User: The target is a TonB protein from Pseudomonas, a Gram-negative bacterium, and the binder is an antibody Fv.
Target sequence: MLAHLQKYKKYPPGAQRSGKEGMNRLRFVVDGEGNVLSYELEGRSGNADLDRATLEMIRKAQPLPKPPADLLKNGSVELVAPFVYNIDKRRR
Starting heavy-chain and light-chain sequences: VH: QVQLKQSGPGLVQPSQSLSITCTVSGFSLTSYIVHWVRQSPGKGLEWLGVIYNRGNTKYNTPFTSRLSINKDNSKSQVFFKMNSLQSNDTAIYYCARTIKYEPHVMAYWGQGTLVTVSA VL: DILLTQSPVILSVSPGERVSFSCRASQSVLDELHWYQQRTNGSPRLLIKYASELVDGIPSRFSGSGSGTDFTLSINSVESEDIADYYCQQVLSRPFTFGAGTKLELK

Predicted structure:
Amino acid sequence: MLAHLQKYKKYPPGAQRSGKEGMNRLRFVVDGEGNVLSYELEGRSGNADLDRATLEMIRKAQPLPKPPADLLKNGSVELVAPFVYNIDKRRR
Amino acid sequence: QVQLKQSGPGLVQPSQSLSITCTVSGFSLTSYIVHWVRQSPGKGLEWLGVIYNRGNTKYNTPFTSRLSINKDNSKSQVFFKMNSLQSNDTAIYYCARTIKYEPHVMAYWGQGTLVTVSA
Amino acid sequence: DILLTQSPVILSVSPGERVSFSCRASQSVLDELHWYQQRTNGSPRLLIKYASELVDGIPSRFSGSGSGTDFTLSINSVESEDIADYYCQQVLSRPFTFGAGTKLELK
């Protein structure tokens, strides 16, 4: 699940150039087919571009990998995950 | 083609219950979610809640004690029930389906059901 | 709840004029804002999703802009069929909320 989402997470170029870092938290509900039924920012990063990037990521990443059947409750699972945006320390 | 057809207008006595049926065609309720929105003179457009493809629901907080949304996938019907109506519940009630992969984008709307709560 | 304030309440225009509708949020909604048209006796019709994305089948004279707290819907050349009420809706956080609308009418 998280490795799949990382493929669609994009550091906004403007935020990256400006050195903006942060972490947001996303609450989302996934069905047995990998469809996202709902999503909501549970915690904002303090930067609107980073928050928008996470919302675009969850929309574009669908369908997600199918959740393991033992995690489904009435055909879906609710997850809360952090998404971290850090600048590579090697950049000068 | 996607259609959402709602049961007709209703006159409801104070404290009674409202029931609306939203009958859908052109898609399966097992694959899509349905939101409910009402439009009243006092509060305008107001989001009421949602029923997900598996039948679980979320309601706008003021309505949690008196709103019940259910569905029958085999009949392609969503059922909206609200108890204890008062005059400020007079409104047009809508069901609306989302776009695939976009659960917050209400792109397909029923024709609306005018509900009048008598004084 | 996030309050959406639309202004003005009424816009009066002649066909062919450019018109703009304003929606201001009480707190940032990022780009999570949609625009709807509602004709007399009609249901809401989705025009713009995510502040600026034109929905399939909507004429290209409609456009949306803005982010955060200030949003604009524009019609670059009004046609008579555009006479309607226009609403913004935020979907960043529950409960999803709508503005009170702006009525577009002909002079």
Residues are numbered sequentially along each chain. Before I put light-chain Tyr50 to Glu on the order sheet, tell me: does it hurt binding to the target?

Reply: Yes, predicted binding suffers badly. Everything I say here, structures and outcomes alike, is computed: the effect of each change is inferred from how a structure prediction model scores the interface, not from a measurement. Tyr50, in CDR-L2, lies against target Arg59. Glu50 still touches that arginine, and light-chain Ser67 gains a hydrogen bond to target Arg52, yet the design falls far behind. Perhaps the loss of an aromatic ring matters more here than an added negative charge, since light-chain Glu32 already forms a salt bridge with Arg59. Tyr50 stays.

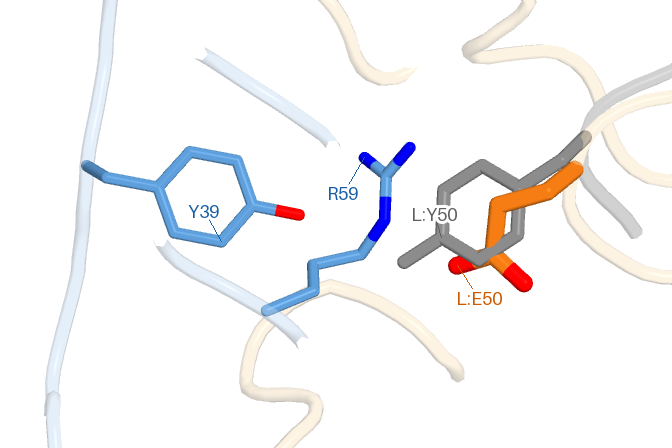
Light-chain Tyr50 to Glu, with the old side chain in gray, the new one in orange and target residues Tyr39 and Arg59 in blue. These views use one predicted model apiece and draw its polar contacts as dashes; some don't hold up in repeat predictions, and the text doesn't count them.

User: Predict the consequence of light-chain Leu30 to Gly plus light-chain Arg94 to Val for target engagement.

Reply: Probably much weaker engagement. Leu30, in CDR-L1, rests on target Ala48 and Asp51, while Arg94, in CDR-L3, forms a salt bridge with target Glu40. Gly30 only grazes Arg52 and Glu56, and Val94 has little more than a passing contact with Arg44. The modelled binder also shifts on the target, and heavy-chain Tyr101 leaves Gln62. Losing a greasy side chain and a charge pair together is a plausible cause, but the trial can't divide the blame. The parent sequence is unchanged.

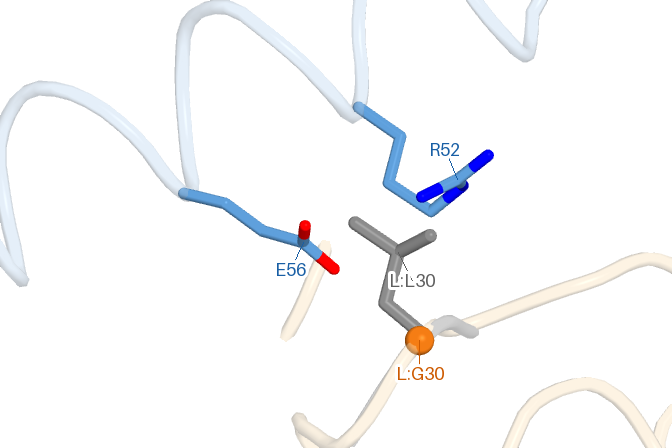
Light-chain Leu30 to Gly, with the old binder laid onto the new pose and target residues Arg52 and Glu56 shown.

User: May I ask whether the variant with heavy-chain Arg54 to Leu and heavy-chain Tyr101 to Leu binds the target less or more avidly than the parent sequence?

Reply: Less avidly, by prediction. Arg54, in CDR-H2, sits on target Gly75, and Leu54 adds a contact with Asp31. In CDR-H3, Tyr101 touches target Gln62 and Pro63, and its backbone hydrogen-bonds to Gln62. Leu101 keeps that backbone bond but loses Pro63. The smaller, non-aromatic side chain may cover this patch less well, though the Leu54 change could contribute too. Both substitutions are dropped.

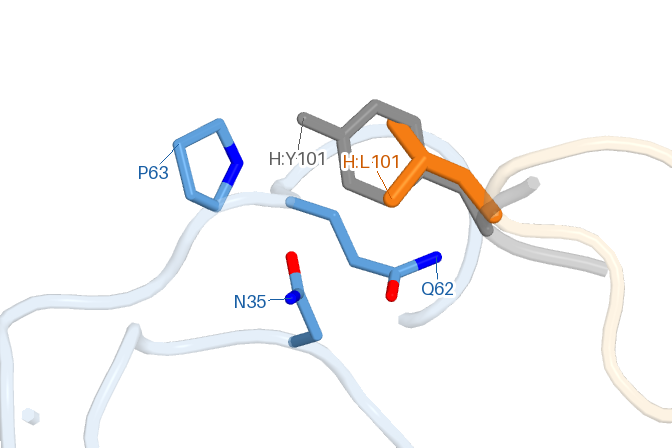
Heavy-chain Tyr101 to Leu, beside target residues Asn35, Gln62 and Pro63.

User: Had the designers chosen heavy-chain His104 to Phe, would the binder have held onto the target more firmly?

Reply: No, about as firmly as before, according to the model. His104, in CDR-H3, lies on target Tyr39. Phe104 stays there and reaches Ser38 as well, while light-chain Ser67 and Arg94 pick up hydrogen bonds to Arg52 and Ser38. Both side chains are aromatic rings, which may be why they look interchangeable. With no clear gain, His104 remains in the parent sequence.

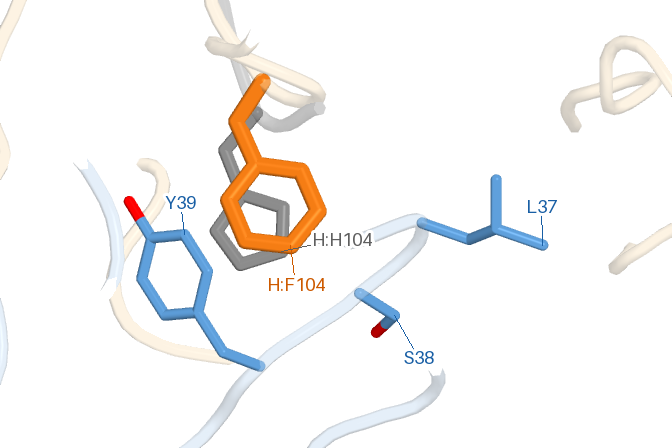
Heavy-chain His104 to Phe, with target residues Leu37, Ser38 and Tyr39.

User: Before I order light-chain Asp31 to Ala together with light-chain Tyr50 to Gln, tell me: does the pair hurt binding?

Reply: No, it's essentially neutral in the prediction. Asp31, in CDR-L1, forms a salt bridge with target Arg52, and Ala31 gives that up, keeping only a slight touch. Gln50 still lies against Arg59, as Tyr50 did. Gln is polar but uncharged, so it may avoid whatever penalizes Glu at position 50. Since the two changes came together, one could be masking the other. Neither is kept.

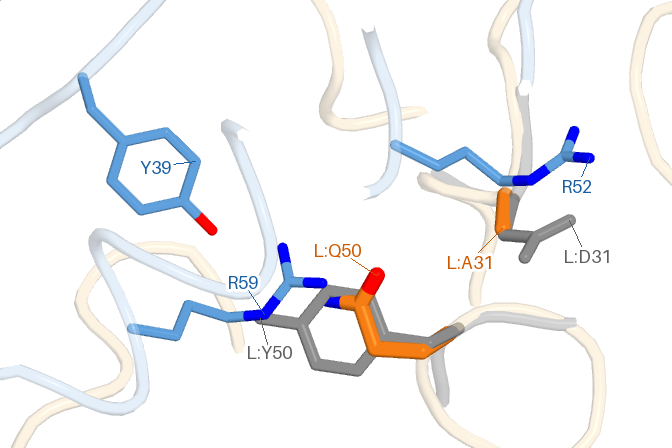
Light-chain Asp31 to Ala and Tyr50 to Gln, with target residues Tyr39, Arg52 and Arg59.

User: Predict the consequence of light-chain Leu92 to Ile for target engagement.

Reply: Probably stronger engagement, by a clear margin. Leu92, in CDR-L3, makes only light contact with target Leu41, Arg44 and Leu55. Ile92 is just as sparing, exchanging Leu41 for Glu40, while neighboring light-chain Ser93 now settles against Glu40. The two side chains are equal in size and greasiness, so the different branching may help the loop sit better, but the contacts don't establish that. Ile92 is carried forward into the parent sequence.

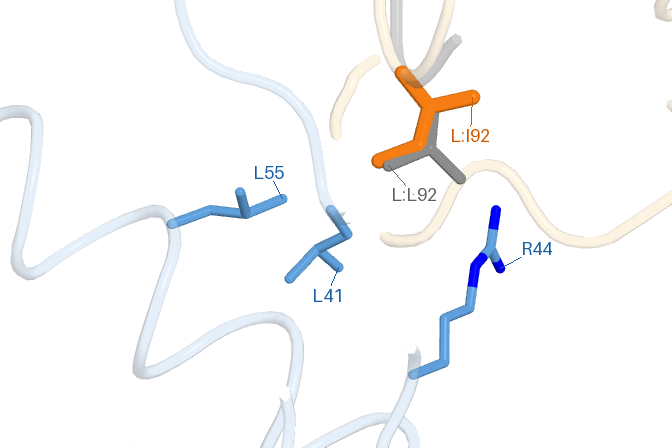
Light-chain Leu92 to Ile, near target residues Leu41, Arg44 and Leu55.

User: May I ask whether light-chain Tyr50 to Asn, combined with light-chain Ile92 to Val, makes the variant bind less or more avidly than the new parent?

Reply: Far less avidly, the model suggests. Asn50 still touches target Arg59, but Val92 loses its slight contact with Leu55, and Ser93 comes away from Glu40. Light-chain Asp31 also switches its salt bridge from Arg52 to Arg59. Both new side chains are smaller than the ones they replace, so poorer filling of the interface is a reasonable guess. Which one costs more is unresolved, and the parent sequence keeps Tyr50 and Ile92.

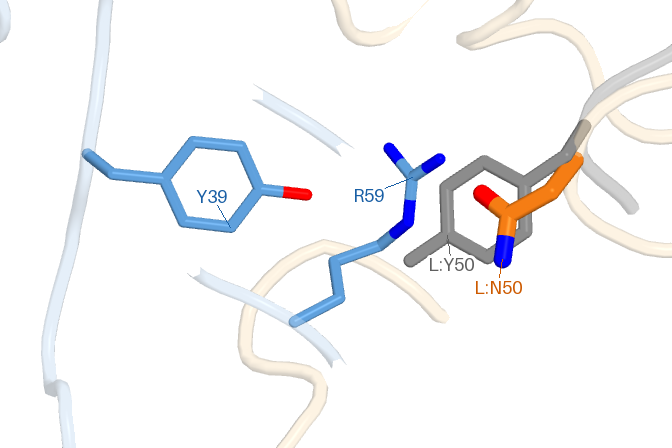
Light-chain Tyr50 to Asn, with target residues Tyr39 and Arg59.

User: Had the designers chosen light-chain Tyr50 to Asp, would the binder have held on more firmly?

Reply: No, much less firmly, as predicted. Asp50 does form a salt bridge with target Arg59, where Tyr50 had simply lain against it. Meanwhile, the backbone hydrogen bond from light-chain Ser28 to Arg44 disappears, as does Ser93's contact with Glu40. As with Glu50, a second acid joins Glu32 near the same arginine, and mutual repulsion between the two may offset the new attraction. Tyr50 stays.

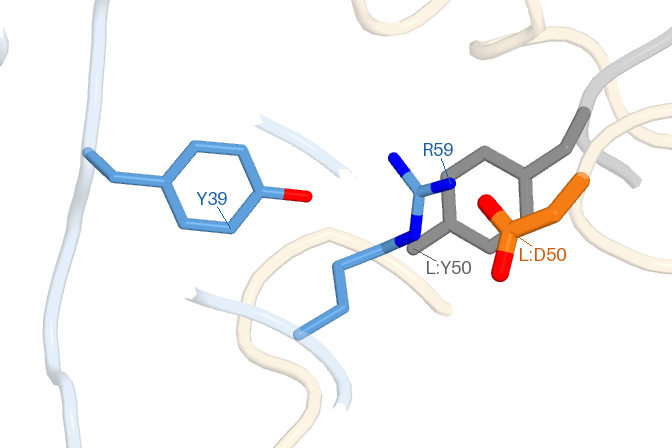
Light-chain Tyr50 to Asp, with target residues Tyr39 and Arg59.

User: What about heavy-chain Tyr101 to Ser with light-chain Tyr50 to Leu: does that pair hurt binding to the target?

Reply: Yes, binding is expected to suffer. Ser101 retains the backbone hydrogen bond to target Gln62 but loses Pro63, just as Leu101 did. Leu50 still covers Arg59, and light-chain Ser67 gains a hydrogen bond to Arg52. The likeliest weak point is the lost tyrosine ring at heavy-chain 101, although Leu50 can't be cleared on this evidence. Both tyrosines remain.

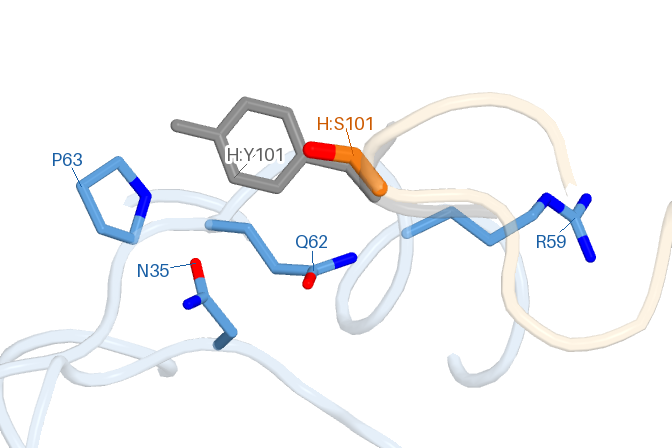
Heavy-chain Tyr101 to Ser, with target residues Asn35, Arg59, Gln62 and Pro63.

User: Predict the consequence of heavy-chain Tyr52 to Phe plus light-chain Tyr50 to Phe for target engagement.

Reply: Probably stronger engagement, again by a clear margin. Heavy-chain residue 52, in CDR-H2, rests on target Leu37 before and after, and light-chain residue 50 rests on Arg59 before and after. The contacts therefore don't explain the gain. Each substitution removes a hydroxyl that has no hydrogen bond to the target in the model, so shedding unpaired polarity is one possible reason. Both phenylalanines enter the parent sequence, with the credit shared.

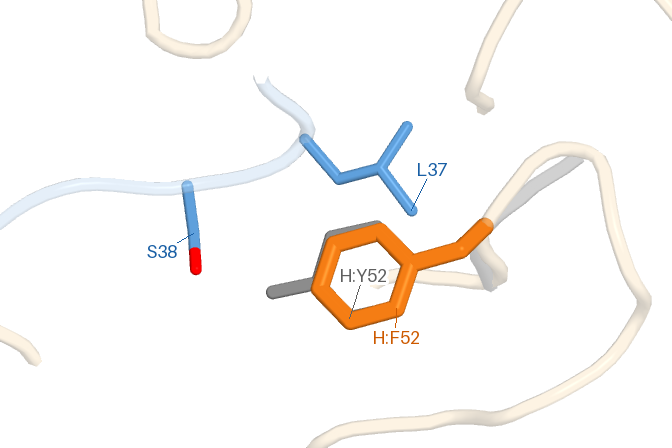
Heavy-chain Tyr52 to Phe, beside target residues Leu37 and Ser38.

User: May I ask whether light-chain Ser93 to Thr binds less or more avidly than that parent?

Reply: About equally avidly, by prediction. Ser93, in CDR-L3, has only a faint contact with target Glu40. Thr93 lies against that residue and hydrogen-bonds to it. Heavy-chain Asn56 and light-chain Arg94 also gain hydrogen bonds, to Ser76 and Ser38. These extra contacts bring no predicted advantage, a reminder that more bonds don't guarantee a better design. Ser93 is retained.

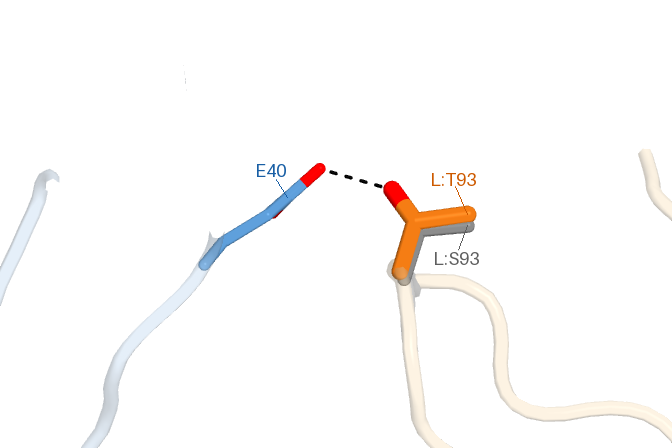
Light-chain Ser93 to Thr, next to target residue Glu40.

User: Had the designers chosen heavy-chain Arg54 to Gly and light-chain Arg94 to Glu, would the binder have held onto the target more firmly?

Reply: Yes, more firmly, the model predicts. Gly54 gives up Arg54's contact with target Gly75 and just reaches Asn74. Glu94, like Arg94 in this parent, only skims Ser38 and Glu40. The visible gains lie elsewhere in the heavy chain: Ile33 and Asn53 now rest on Leu37, and Phe52 reaches Val29. Removing the bulky Arg54 may let this region sit closer. Glu94 near the target's own Glu40 is harder to rationalize, and the trial doesn't separate the two. Both are carried forward.

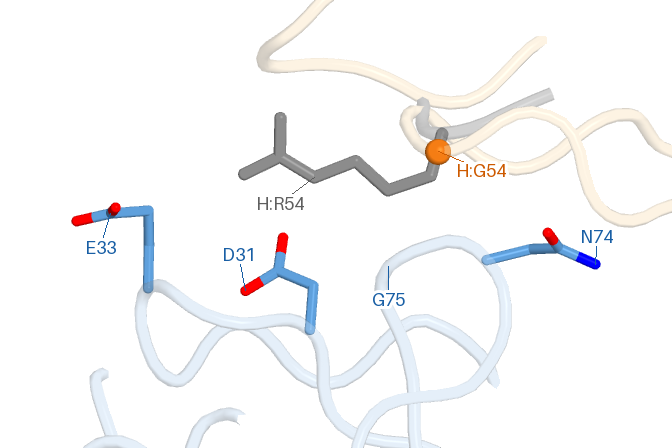
Heavy-chain Arg54 to Gly, with target residues Asp31, Glu33, Asn74 and Gly75.

User: Does light-chain Asp31 to Val hurt binding to the target?

Reply: No, it's predicted to be essentially neutral. Asp31 pairs with target Arg52 but also sits near the target's negatively charged Glu56. Val31 still touches Arg52 without the salt bridge, and light-chain Glu32 loses a hydrogen bond to Tyr39. Attraction to one residue and repulsion from the other may roughly cancel, leaving little to lose. The parent sequence keeps Asp31.

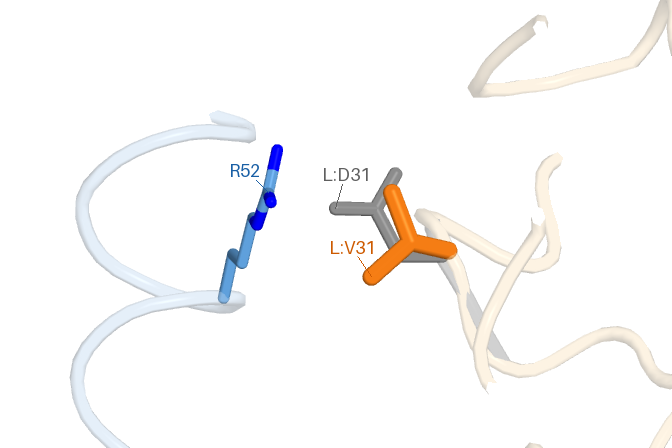
Light-chain Asp31 to Val, with target residue Arg52.

User: Predict the consequence of heavy-chain Phe52 to Tyr plus heavy-chain Asn53 to Thr for target engagement.

Reply: Probably no real change in engagement. Tyr52 loses target Val29 but keeps Leu37 and hydrogen-bonds to Ser38. Thr53 does what Asn53 does, touching Leu37 and hydrogen-bonding to Asp31. Heavy-chain Asn56 loses its contact with Asn74. The new polar bond may compensate for the lost greasy contact. Phe52 and Asn53 stay.

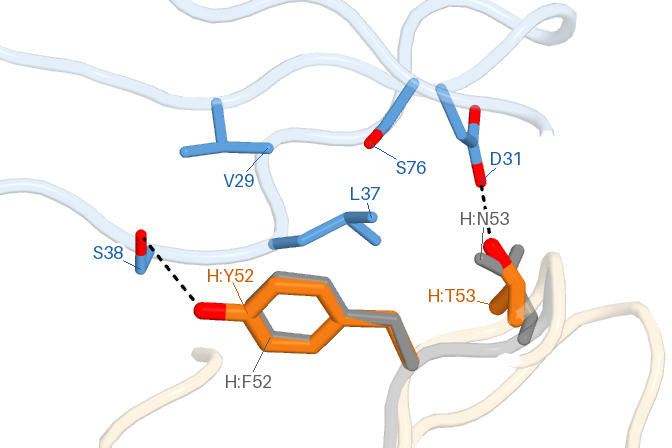
Heavy-chain Phe52 to Tyr and Asn53 to Thr, with target residues Val29, Asp31, Leu37, Ser38 and Ser76.

User: May I ask whether heavy-chain Ile33 to Thr with heavy-chain Pro103 to Met binds less or more avidly than the parent sequence?

Reply: Far less avidly, by prediction. Ile33, in CDR-H1, rests on target Leu37, and Thr33 has no lasting contact with the target. Pro103, in CDR-H3, covers Leu37 and Tyr39, whereas Met103 moves to Val36 and Tyr39. Phe52 and Asn53 lose contacts too, and Asn56's new one with Leu37 doesn't make up for them. Weaker greasy cover over Leu37 fits the result, but the two changes can't be told apart. Both are rejected.

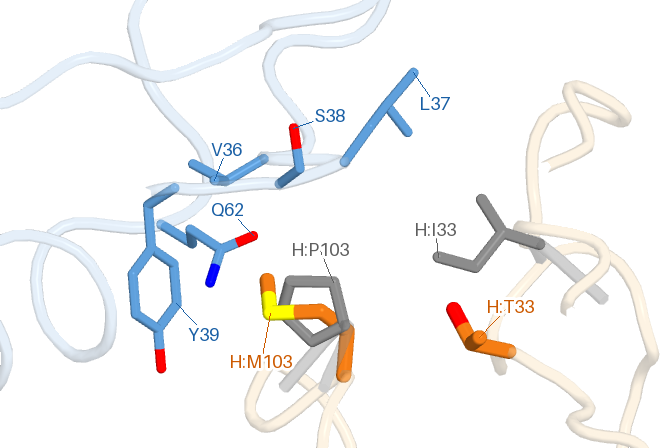
Heavy-chain Ile33 to Thr and Pro103 to Met, with target residues Val36, Leu37, Ser38, Tyr39 and Gln62.

User: Had the designers chosen light-chain Asp31 to Ala and light-chain Phe50 to Val, would the binder have held on more firmly?

Reply: No, about as firmly as before, in the model's estimate. Ala31 still touches target Arg52 without the salt bridge, and Val50 still lies on Arg59. The hydrogen bond from light-chain Glu32 to Tyr39 is lost. An uncharged side chain at position 50 may be enough to cover the arginine here. The parent sequence is unchanged.

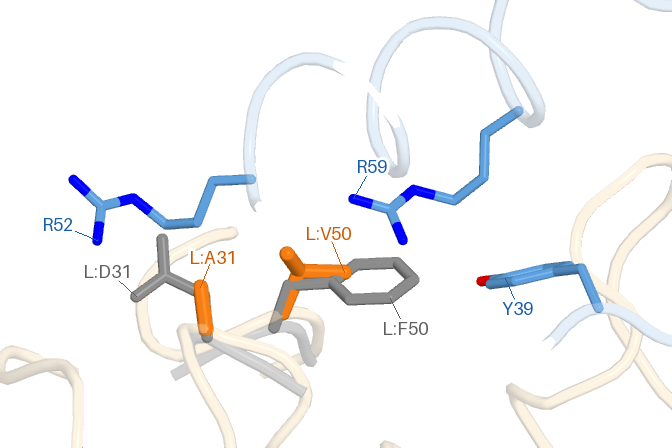
Light-chain Asp31 to Ala and Phe50 to Val, with target residues Tyr39, Arg52 and Arg59.

User: And heavy-chain Pro103 to Thr with light-chain Leu30 to Arg: does that hurt binding?

Reply: Yes, predicted binding suffers badly. Thr103 keeps target Tyr39, hydrogen-bonding to its backbone, but trades Leu37 for Ser38. Arg30 leaves the Ala48 and Asp51 contacts of Leu30, forming a salt bridge with Glu56 while crowding the like-charged Arg52. The modelled pose changes as well. Swapping greasy contacts for polar ones may be the problem, with the blame undivided. Neither is kept.

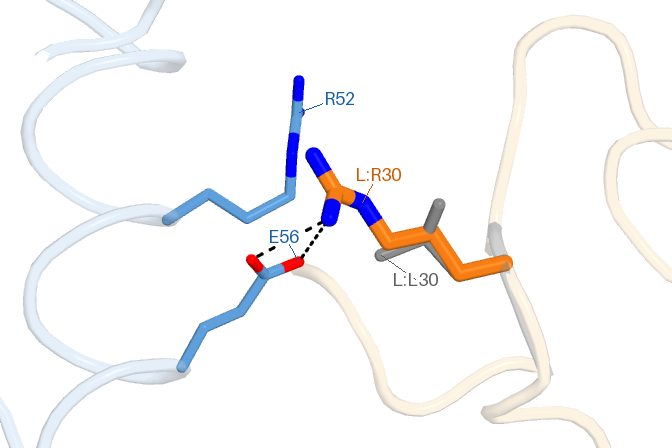
Light-chain Leu30 to Arg, with the old binder laid onto the new pose and target residues Arg52 and Glu56 shown.

User: So which design stands as the overall best?

Reply: The parent sequence from the Gly54 and Glu94 trial, which also carries heavy-chain Phe52 and light-chain Phe50 and Ile92. It is predicted to be far better than the start, with a confidently modelled interface.
Final heavy-chain and light-chain sequences: VH: QVQLKQSGPGLVQPSQSLSITCTVSGFSLTSYIVHWVRQSPGKGLEWLGVIFNGGNTKYNTPFTSRLSINKDNSKSQVFFKMNSLQSNDTAIYYCARTIKYEPHVMAYWGQGTLVTVSA VL: DILLTQSPVILSVSPGERVSFSCRASQSVLDELHWYQQRTNGSPRLLIKFASELVDGIPSRFSGSGSGTDFTLSINSVESEDIADYYCQQVISEPFTFGAGTKLELK

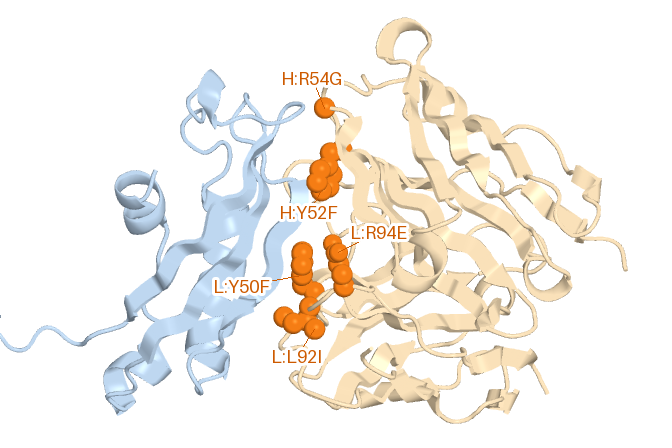
The whole final complex, with the target in pale blue, the binder in pale orange and the side chains that differ from the start as orange spheres.

User: What does this target want from a binder?

Reply: The predictions favor a greasy heavy-chain surface over target Leu37 and Tyr39. Keep Pro103, since both replacements came with large losses, and probably Ile33, though each was changed only alongside something else. Position 52 suits an aromatic, Phe or Tyr, and 104 accepts His or Phe. Tyr101 looks valuable beside Gln62 and Pro63, as both smaller replacements came in weaker pairs.

On the light chain, Leu30 seems to belong against Ala48 and Asp51, with the same caution about paired changes. Position 50 should cover Arg59 without a negative charge: Glu and Asp each fail alone, Phe belongs to an improved pair, and Gln and Val appear in neutral ones. Ile92 helps by itself. Asp31 seems dispensable despite its salt bridge. Above all, avoid judging a substitution by its new polar bonds alone, because here several of them accompany no gain, or even a loss.